# Nanobody design against an Acinetobacter polymorphic toxin type 47 domain-containing protein

Target sequence: MSAITGVKAKQISGNASKNEITQNGYSFKKGIDLDLRGKNYSNKDALNIAFEKTGVPKNEFTVTKWAVDQNGKSFPAEYRVLSGSNRGAEVSVDLGHTSNGTPGAPHVGWQTPGKKNTVGHIFLDNVNVNRSKSKD

Starting nanobody, numbered sequentially along the chain: QVQLVESGGGLVQPGRSLRLSCAASGYNLDYAFTAWYRQAPGKQRELVASISMDGSTKYADSVKGRFTISRDNGKNTVYLQMNSLKPEDTAVYYCNVVSRDYWGQGTQVTVSS

Folding the sequences together gives this model.
């Protein structure tokens, strides 16, 4: 059991889990990405943080994709702002990717609005739905 | 430079109350996803309570109904009201800005006769 001192107000990156995040050549974006694996946060917690990261009020987003979990229950898997000054903001739930340069670990992705957007990832031990495999 | 400073800890008898404060400088806690964690000697740090961007709160089962997290956007401060304290609540309590993974230095809470 490691000693956890908690004495810093600085970001503490999750080094123990790097292989899944970086195995496809993806580089963890320090200060943008967030590694919540092993910290007992739910998918809902990560979604709430993702909306915060976009800087856009959640009520401006429209659910644009639904997916089913392993029990057949439907959940939102992608949210987008479709109009207005915050158009292009996005939040998504992904199991992880296999393409070169993409993160391989489960995550909630987020994207700020506009052409000069910021894209980030919140890594989790698991996600309950996968946007890229939306059912039905 | 971001600094989170916890205060309000101390030694109290079982059944009493404490209010912890987490004051931030260099970062705006308004609408920030913020959490209180605690760590007892020899144990892993555990989530106690969190408050999300929209004000929704979440609590560990062991503190539900006794602890209340709140945010004062005007004072850049997040609070943990801790009622009906038990010896099992003895720990160092830490404030965390979850989205940025910022941590304070902690404040000791000891519940003992």

All structures and outcomes here were computed, and none was confirmed by experiment.

1. The first mutant, carrying D101T and Y102W in CDR3, ranked lower than the starting design. Binder Asp101 had formed a salt bridge with target Lys39, which neutral threonine cannot do, while Tyr102 had no stable contact. The mutant had no reliable pose, so the lost charge was only a possible cause.

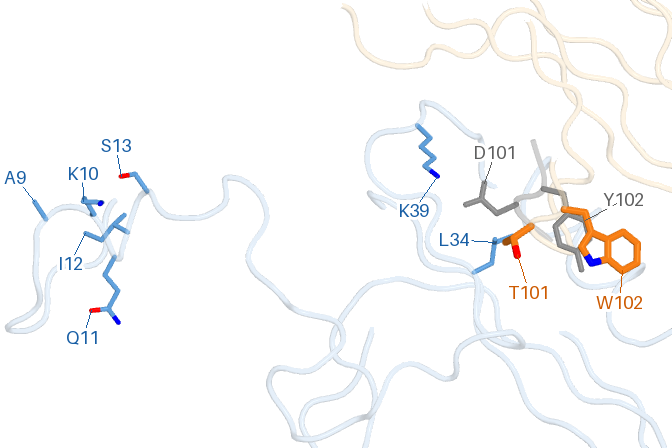
D101T and Y102W near target Leu34 and Lys39, with old side chains gray, new ones orange and target residues blue. These views use one predicted model apiece and draw its polar contacts as dashes; the discussion ignores those that don't recur across predictions.

2. S99I in CDR3 was predicted to diminish binding relative to the start. Binder Ser99 had hydrogen-bonded to target Glu52 and, through its backbone, to target Lys53. No dependable pose emerged, but the bulkier, branched isoleucine may have crowded this spot against the target helix.

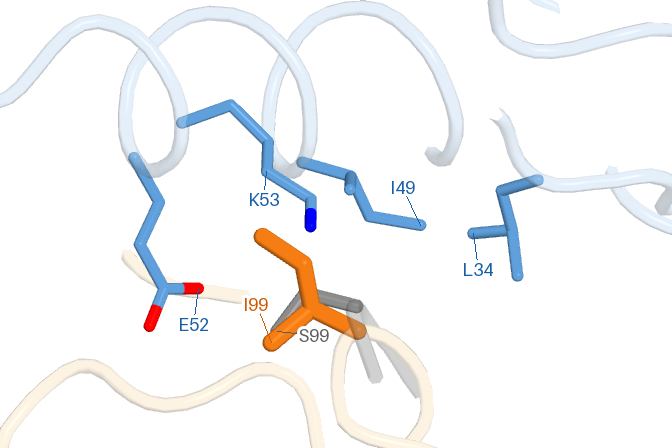
S99I beside target Leu34, Ile49, Glu52 and Lys53.

3. With S99D and R100K in CDR3, the nanobody scored below the start. Aspartate put a negative charge where serine had bonded to target Glu52, itself negative, and lysine kept the positive charge that binder Arg100 had held near target Lys53. Repulsion was plausible at both sites, though the pose was too uncertain to tell.

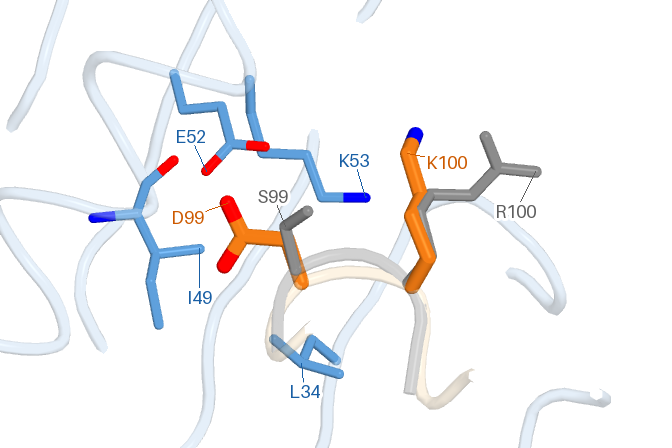
S99D and R100K overlaid on the earlier pose, near target Glu52 and Lys53.

4. Pairing S99D with D101G was expected to hurt, again compared with the start. This mutant brought the same acid toward target Glu52 and removed the side chain that had paired with target Lys39. It could not be placed with confidence, and either mutation might have been responsible.

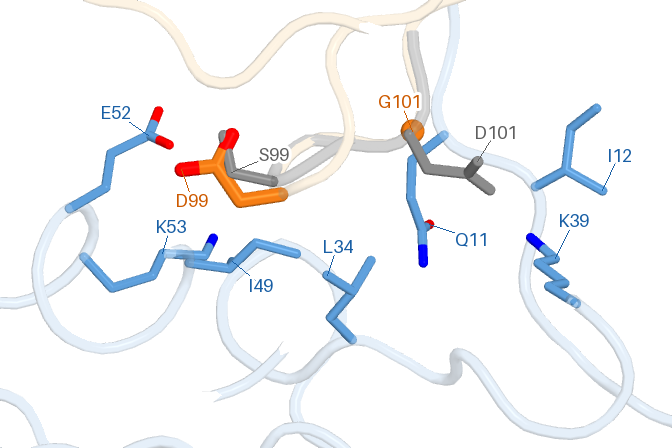
S99D and D101G overlaid on the earlier pose, near target Lys39, Glu52 and Lys53.

5. A35W in CDR1 and V98L in CDR3 together ranked lower than the start. Binder Ala35 had only grazed target Tyr41, while Val98 had packed against target Tyr41 and Ile49. The mutant's pose was unresolved; this hydrophobic patch perhaps lacked room for two larger side chains.

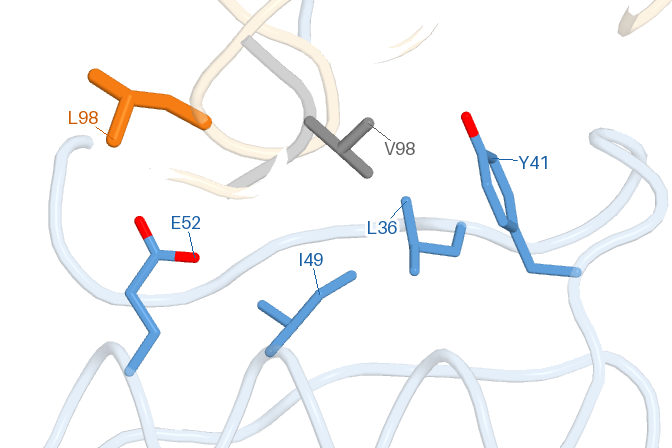
V98L overlaid on the earlier pose, among target Leu36, Tyr41 and Ile49.

6. The combination of Y27R in CDR1 and S99L scored below the start. Binder Tyr27 had made only slight contact with target Glu52. Arginine offered a complementary charge, but leucine added bulk at position 99 and gave up serine's hydroxyl. Without a trustworthy pose, neither effect could be checked.

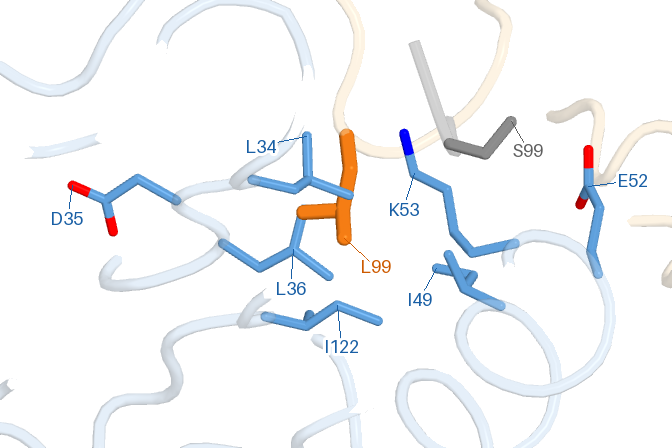
S99L overlaid on the earlier pose, near target Leu34, Ile49, Glu52 and Lys53.

7. M53I in CDR2, combined with V98E, was predicted to diminish binding, and the start remained the best design so far. Binder Met53 had rested against target Glu52, and Val98 against target Tyr41 and Ile49. No clear pose was found, although burying a glutamate in that hydrophobic patch would probably be costly.

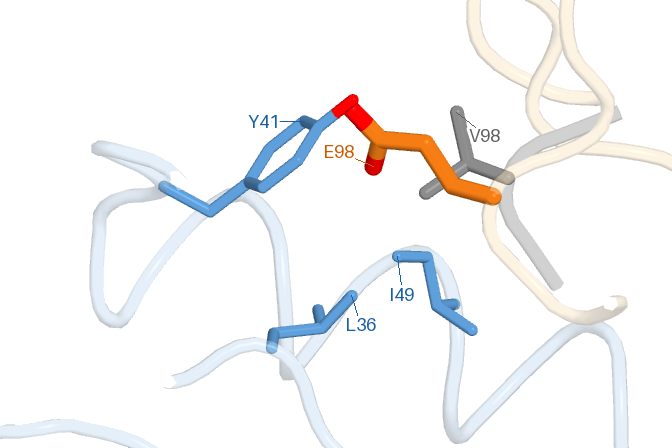
V98E overlaid on the earlier pose, facing target Leu36, Tyr41 and Ile49.

8. A mutant with A32S in CDR1 and M53Q scored far above the start and became the best design so far. Where methionine had merely packed against target Glu52, binder Gln53 hydrogen-bonded to it and to the backbone of target Asn48, also packing on that residue. Binder Ser32, like the alanine before it, only brushed Glu52. The pose shifted, and binder Ser99 gained packing against target Glu52 and Lys53. An amide seemed well suited to this polar stretch of helix, but the two mutations were not tested separately.

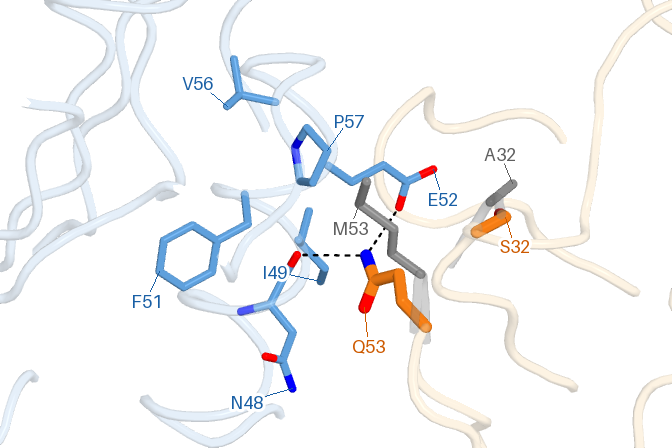
M53Q and A32S near target Asn48, Ile49 and Glu52.

9. Adding S52Q and K58Y in CDR2 ranked far lower than mutant 8. Binder Ser52 had lightly touched target Asn48, whereas Lys58 had made a salt bridge with target Asp45 and a hydrogen bond to target Ser42. Tyrosine cannot supply that charge, a possible reason for the drop, though the pose was unreliable and the larger glutamine may also have mattered.

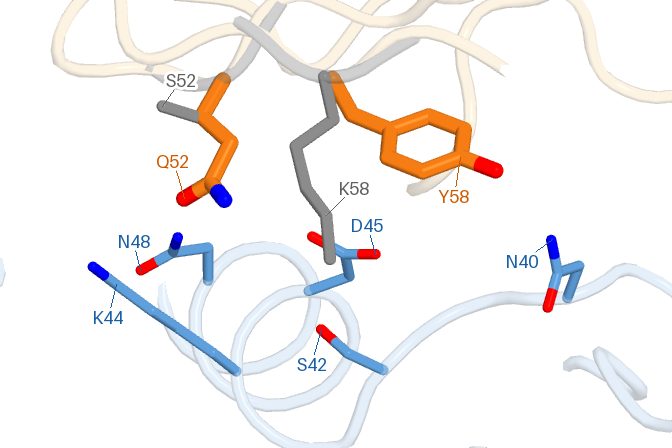
K58Y and S52Q overlaid on the earlier pose, near target Ser42, Asp45 and Asn48.

10. Y31T in CDR1 together with R100F was predicted to boost binding over mutant 8, and both mutations were kept. Binder Arg100 had lacked a stable contact, but in a shifted pose Phe100 packed against target Glu52 and Lys53. Position 31 only skimmed Glu52 before and after. An uncharged ring can lie along the carbon stems of these long target side chains, which may explain the gain, although R100F was not tested alone.

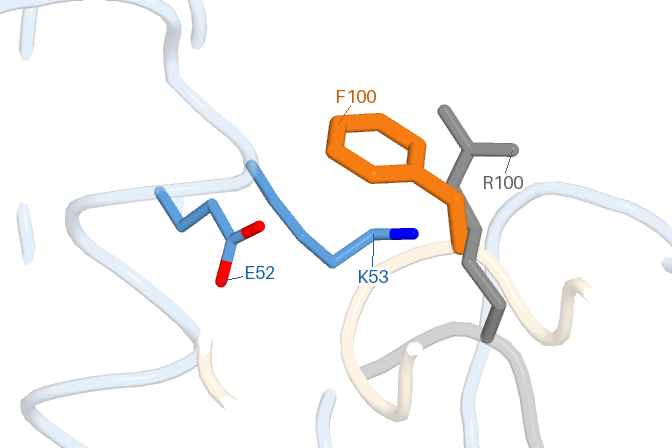
R100F beside target Glu52 and Lys53.

11. S99T scored below mutant 10, the best design so far. Threonine kept serine's hydrogen bonds and packing with target Glu52 and Lys53 and also reached target Ile49, while binder Asp101 gained contact with target Leu34. The contacts did not explain the decline; the extra methyl may simply have fitted too tightly.

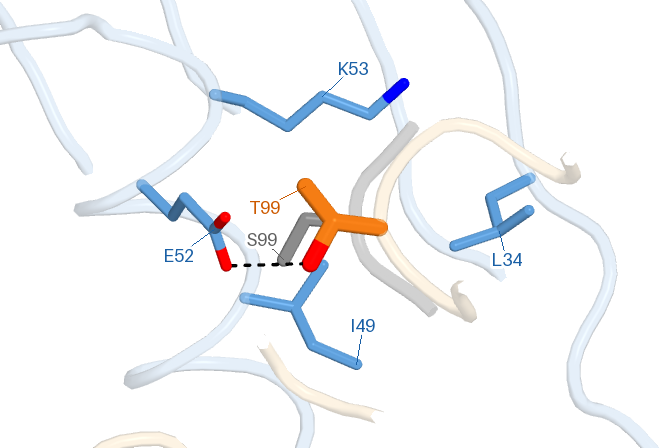
S99T among target Leu34, Ile49, Glu52 and Lys53.

12. Y27R and F33Y, both in CDR1, were expected to hurt badly relative to mutant 10. Binder Arg27 replaced tyrosine's hydrogen bond to target Glu52 with a salt bridge. Tyr33 kept phenylalanine's packing on target Tyr41, Asp45 and Ile49 and its backbone bond to Glu52, adding a hydrogen bond to Asp45 and contact with Asn48. However, the pose moved and binder Gln53 lost its bond to Glu52, so the new contacts may have come at the expense of the overall fit.

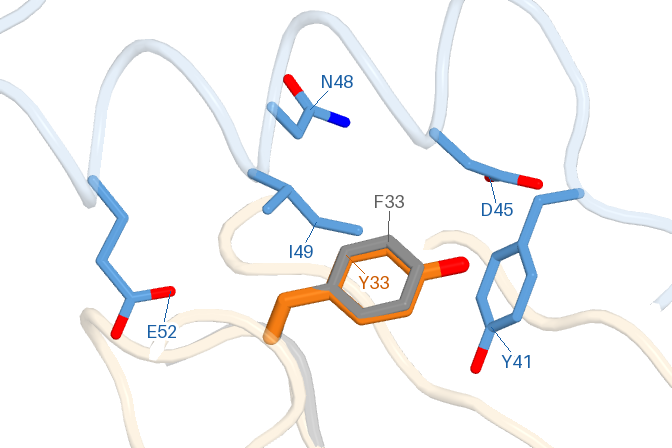
F33Y near target Tyr41, Asp45, Asn48 and Ile49, with the old binder overlaid on the new pose.

13. The CDR1 pair T31V and S32D ranked far lower than mutant 10. Binder Thr31 and Ser32 had both sat at the fringe of target Glu52. The mutant had no credible pose. An aspartate so near that glutamate could have been repelled, though valine's part was unknown.

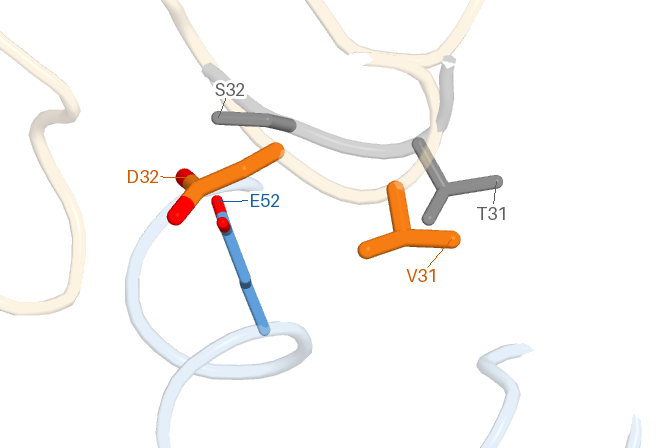
T31V and S32D overlaid on the earlier pose, near target Glu52.

14. With S99N and F100Y, predicted binding was sharply diminished compared with mutant 10. Binder Asn99 retained both of serine's hydrogen bonds but packed on target Ile49 instead of Glu52 and Lys53. Tyr100 gained a hydrogen bond to Glu52 and still lay against it, but lost phenylalanine's packing on Lys53. As the pose shifted, binder Phe33 lost its backbone bond to Glu52, and framework Leu47 parted from target Tyr41. The larger polar groups apparently disturbed the seating of the nanobody.

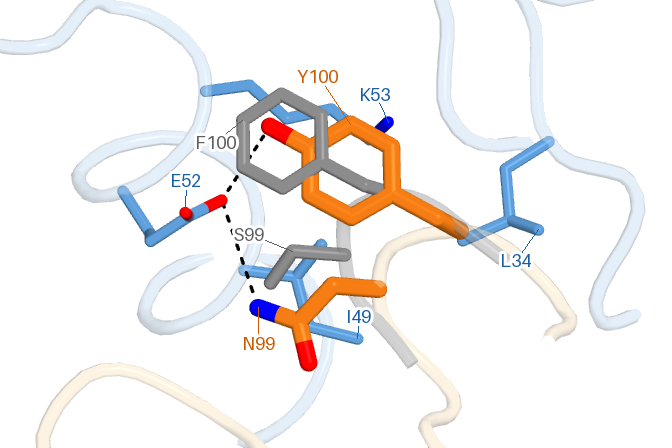
S99N and F100Y near target Ile49, Glu52 and Lys53.

15. S99A ranked higher than mutant 10 and was carried forward. Alanine gave up serine's hydrogen bond to target Glu52 but, in a shifted pose, kept the packing on Glu52 and Lys53 and the backbone bond to Lys53. The hydroxyl was thus dispensable. Since every mutant with a larger residue here had ranked lower, small size seemed to matter more.

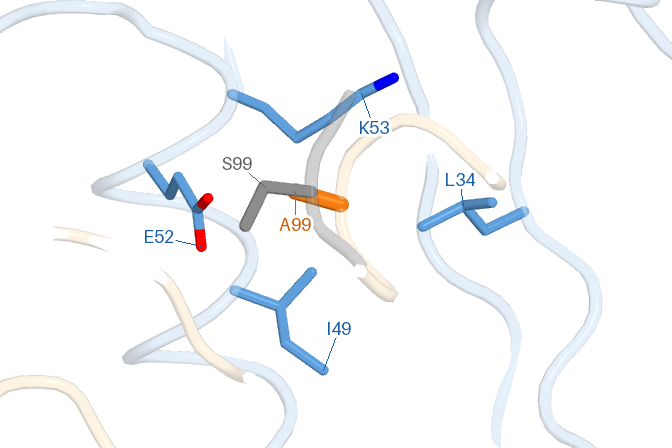
S99A beside target Ile49, Glu52 and Lys53.

16. F33W scored far below mutant 15, the best design so far. Tryptophan preserved the contacts of binder Phe33 and added one with target Asn48, but binder Leu47 lost its packing on target Tyr41, as did Val98 on target Leu36. The bigger ring probably held these neighbors away from the target.

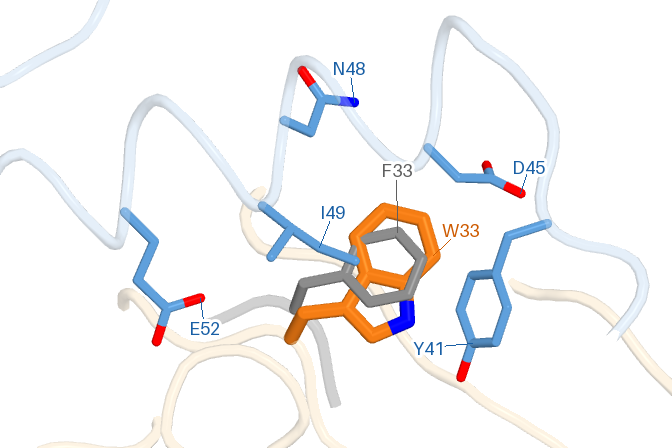
F33W among target Tyr41, Asp45, Asn48, Ile49 and Glu52.

17. F33Y with Q53R was expected to hurt greatly compared with mutant 15. Binder Tyr33 made the same contacts as phenylalanine. Arg53 still packed on target Asn48, but lost glutamine's hydrogen bonds to the Asn48 backbone and to Glu52, and formed no salt bridge. Binder Leu47 again left target Tyr41. Either the lost bonds or the enlarged ring could have caused the drop.

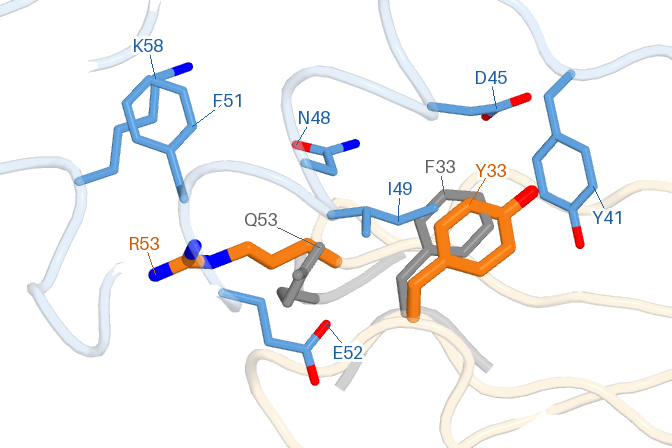
F33Y and Q53R near target Tyr41, Asp45, Asn48 and Glu52.

Mutant 15 was the best overall. It carried Y31T, A32S, M53Q, S99A and R100F, ranked far higher than the start and had a confidently predicted interface.

Final sequence: QVQLVESGGGLVQPGRSLRLSCAASGYNLDTSFTAWYRQAPGKQRELVASISQDGSTKYADSVKGRFTISRDNGKNTVYLQMNSLKPEDTAVYYCNVVAFDYWGQGTQVTVSS

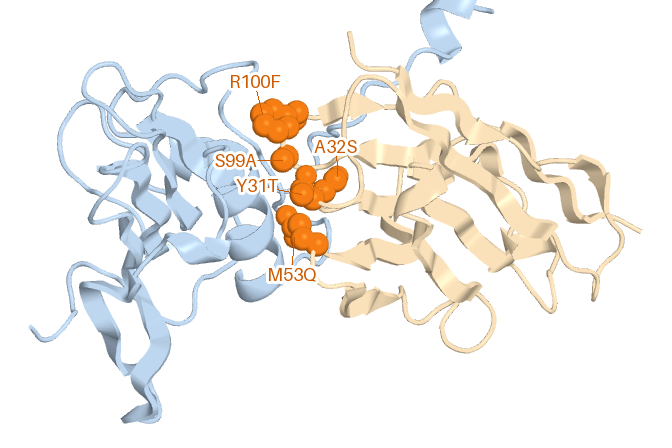
The final complex, with the target pale blue, the binder pale orange and side chains that differ from the start as orange spheres.

The predictions favored a binder fitted closely against the target helix from Asp45 to Lys53 and the neighboring loop residues Leu36 and Tyr41. Binder Phe33, Val98 and framework Leu47 covered the hydrophobic patch around target Tyr41 and Ile49, with framework Tyr37 hydrogen-bonding to Tyr41. Target Glu52 took hydrogen bonds from neutral partners: binder Tyr27, Ser32, Gln53 and the Phe33 backbone. The preferred side chains were glutamine at binder position 53, which also bonded to the target Asn48 backbone, lysine at 58 to pair with target Asp45, alanine at 99, and phenylalanine at 100 to lie against target Lys53.

The predictions disfavored rings larger than phenylalanine at binder position 33, anything larger than serine at 99, and mutants that placed acids near target Glu52 or in the hydrophobic patch, though much of this evidence came from paired mutations. Extra contacts were a poor guide, particularly when they came with the loss of existing packing or hydrogen bonds.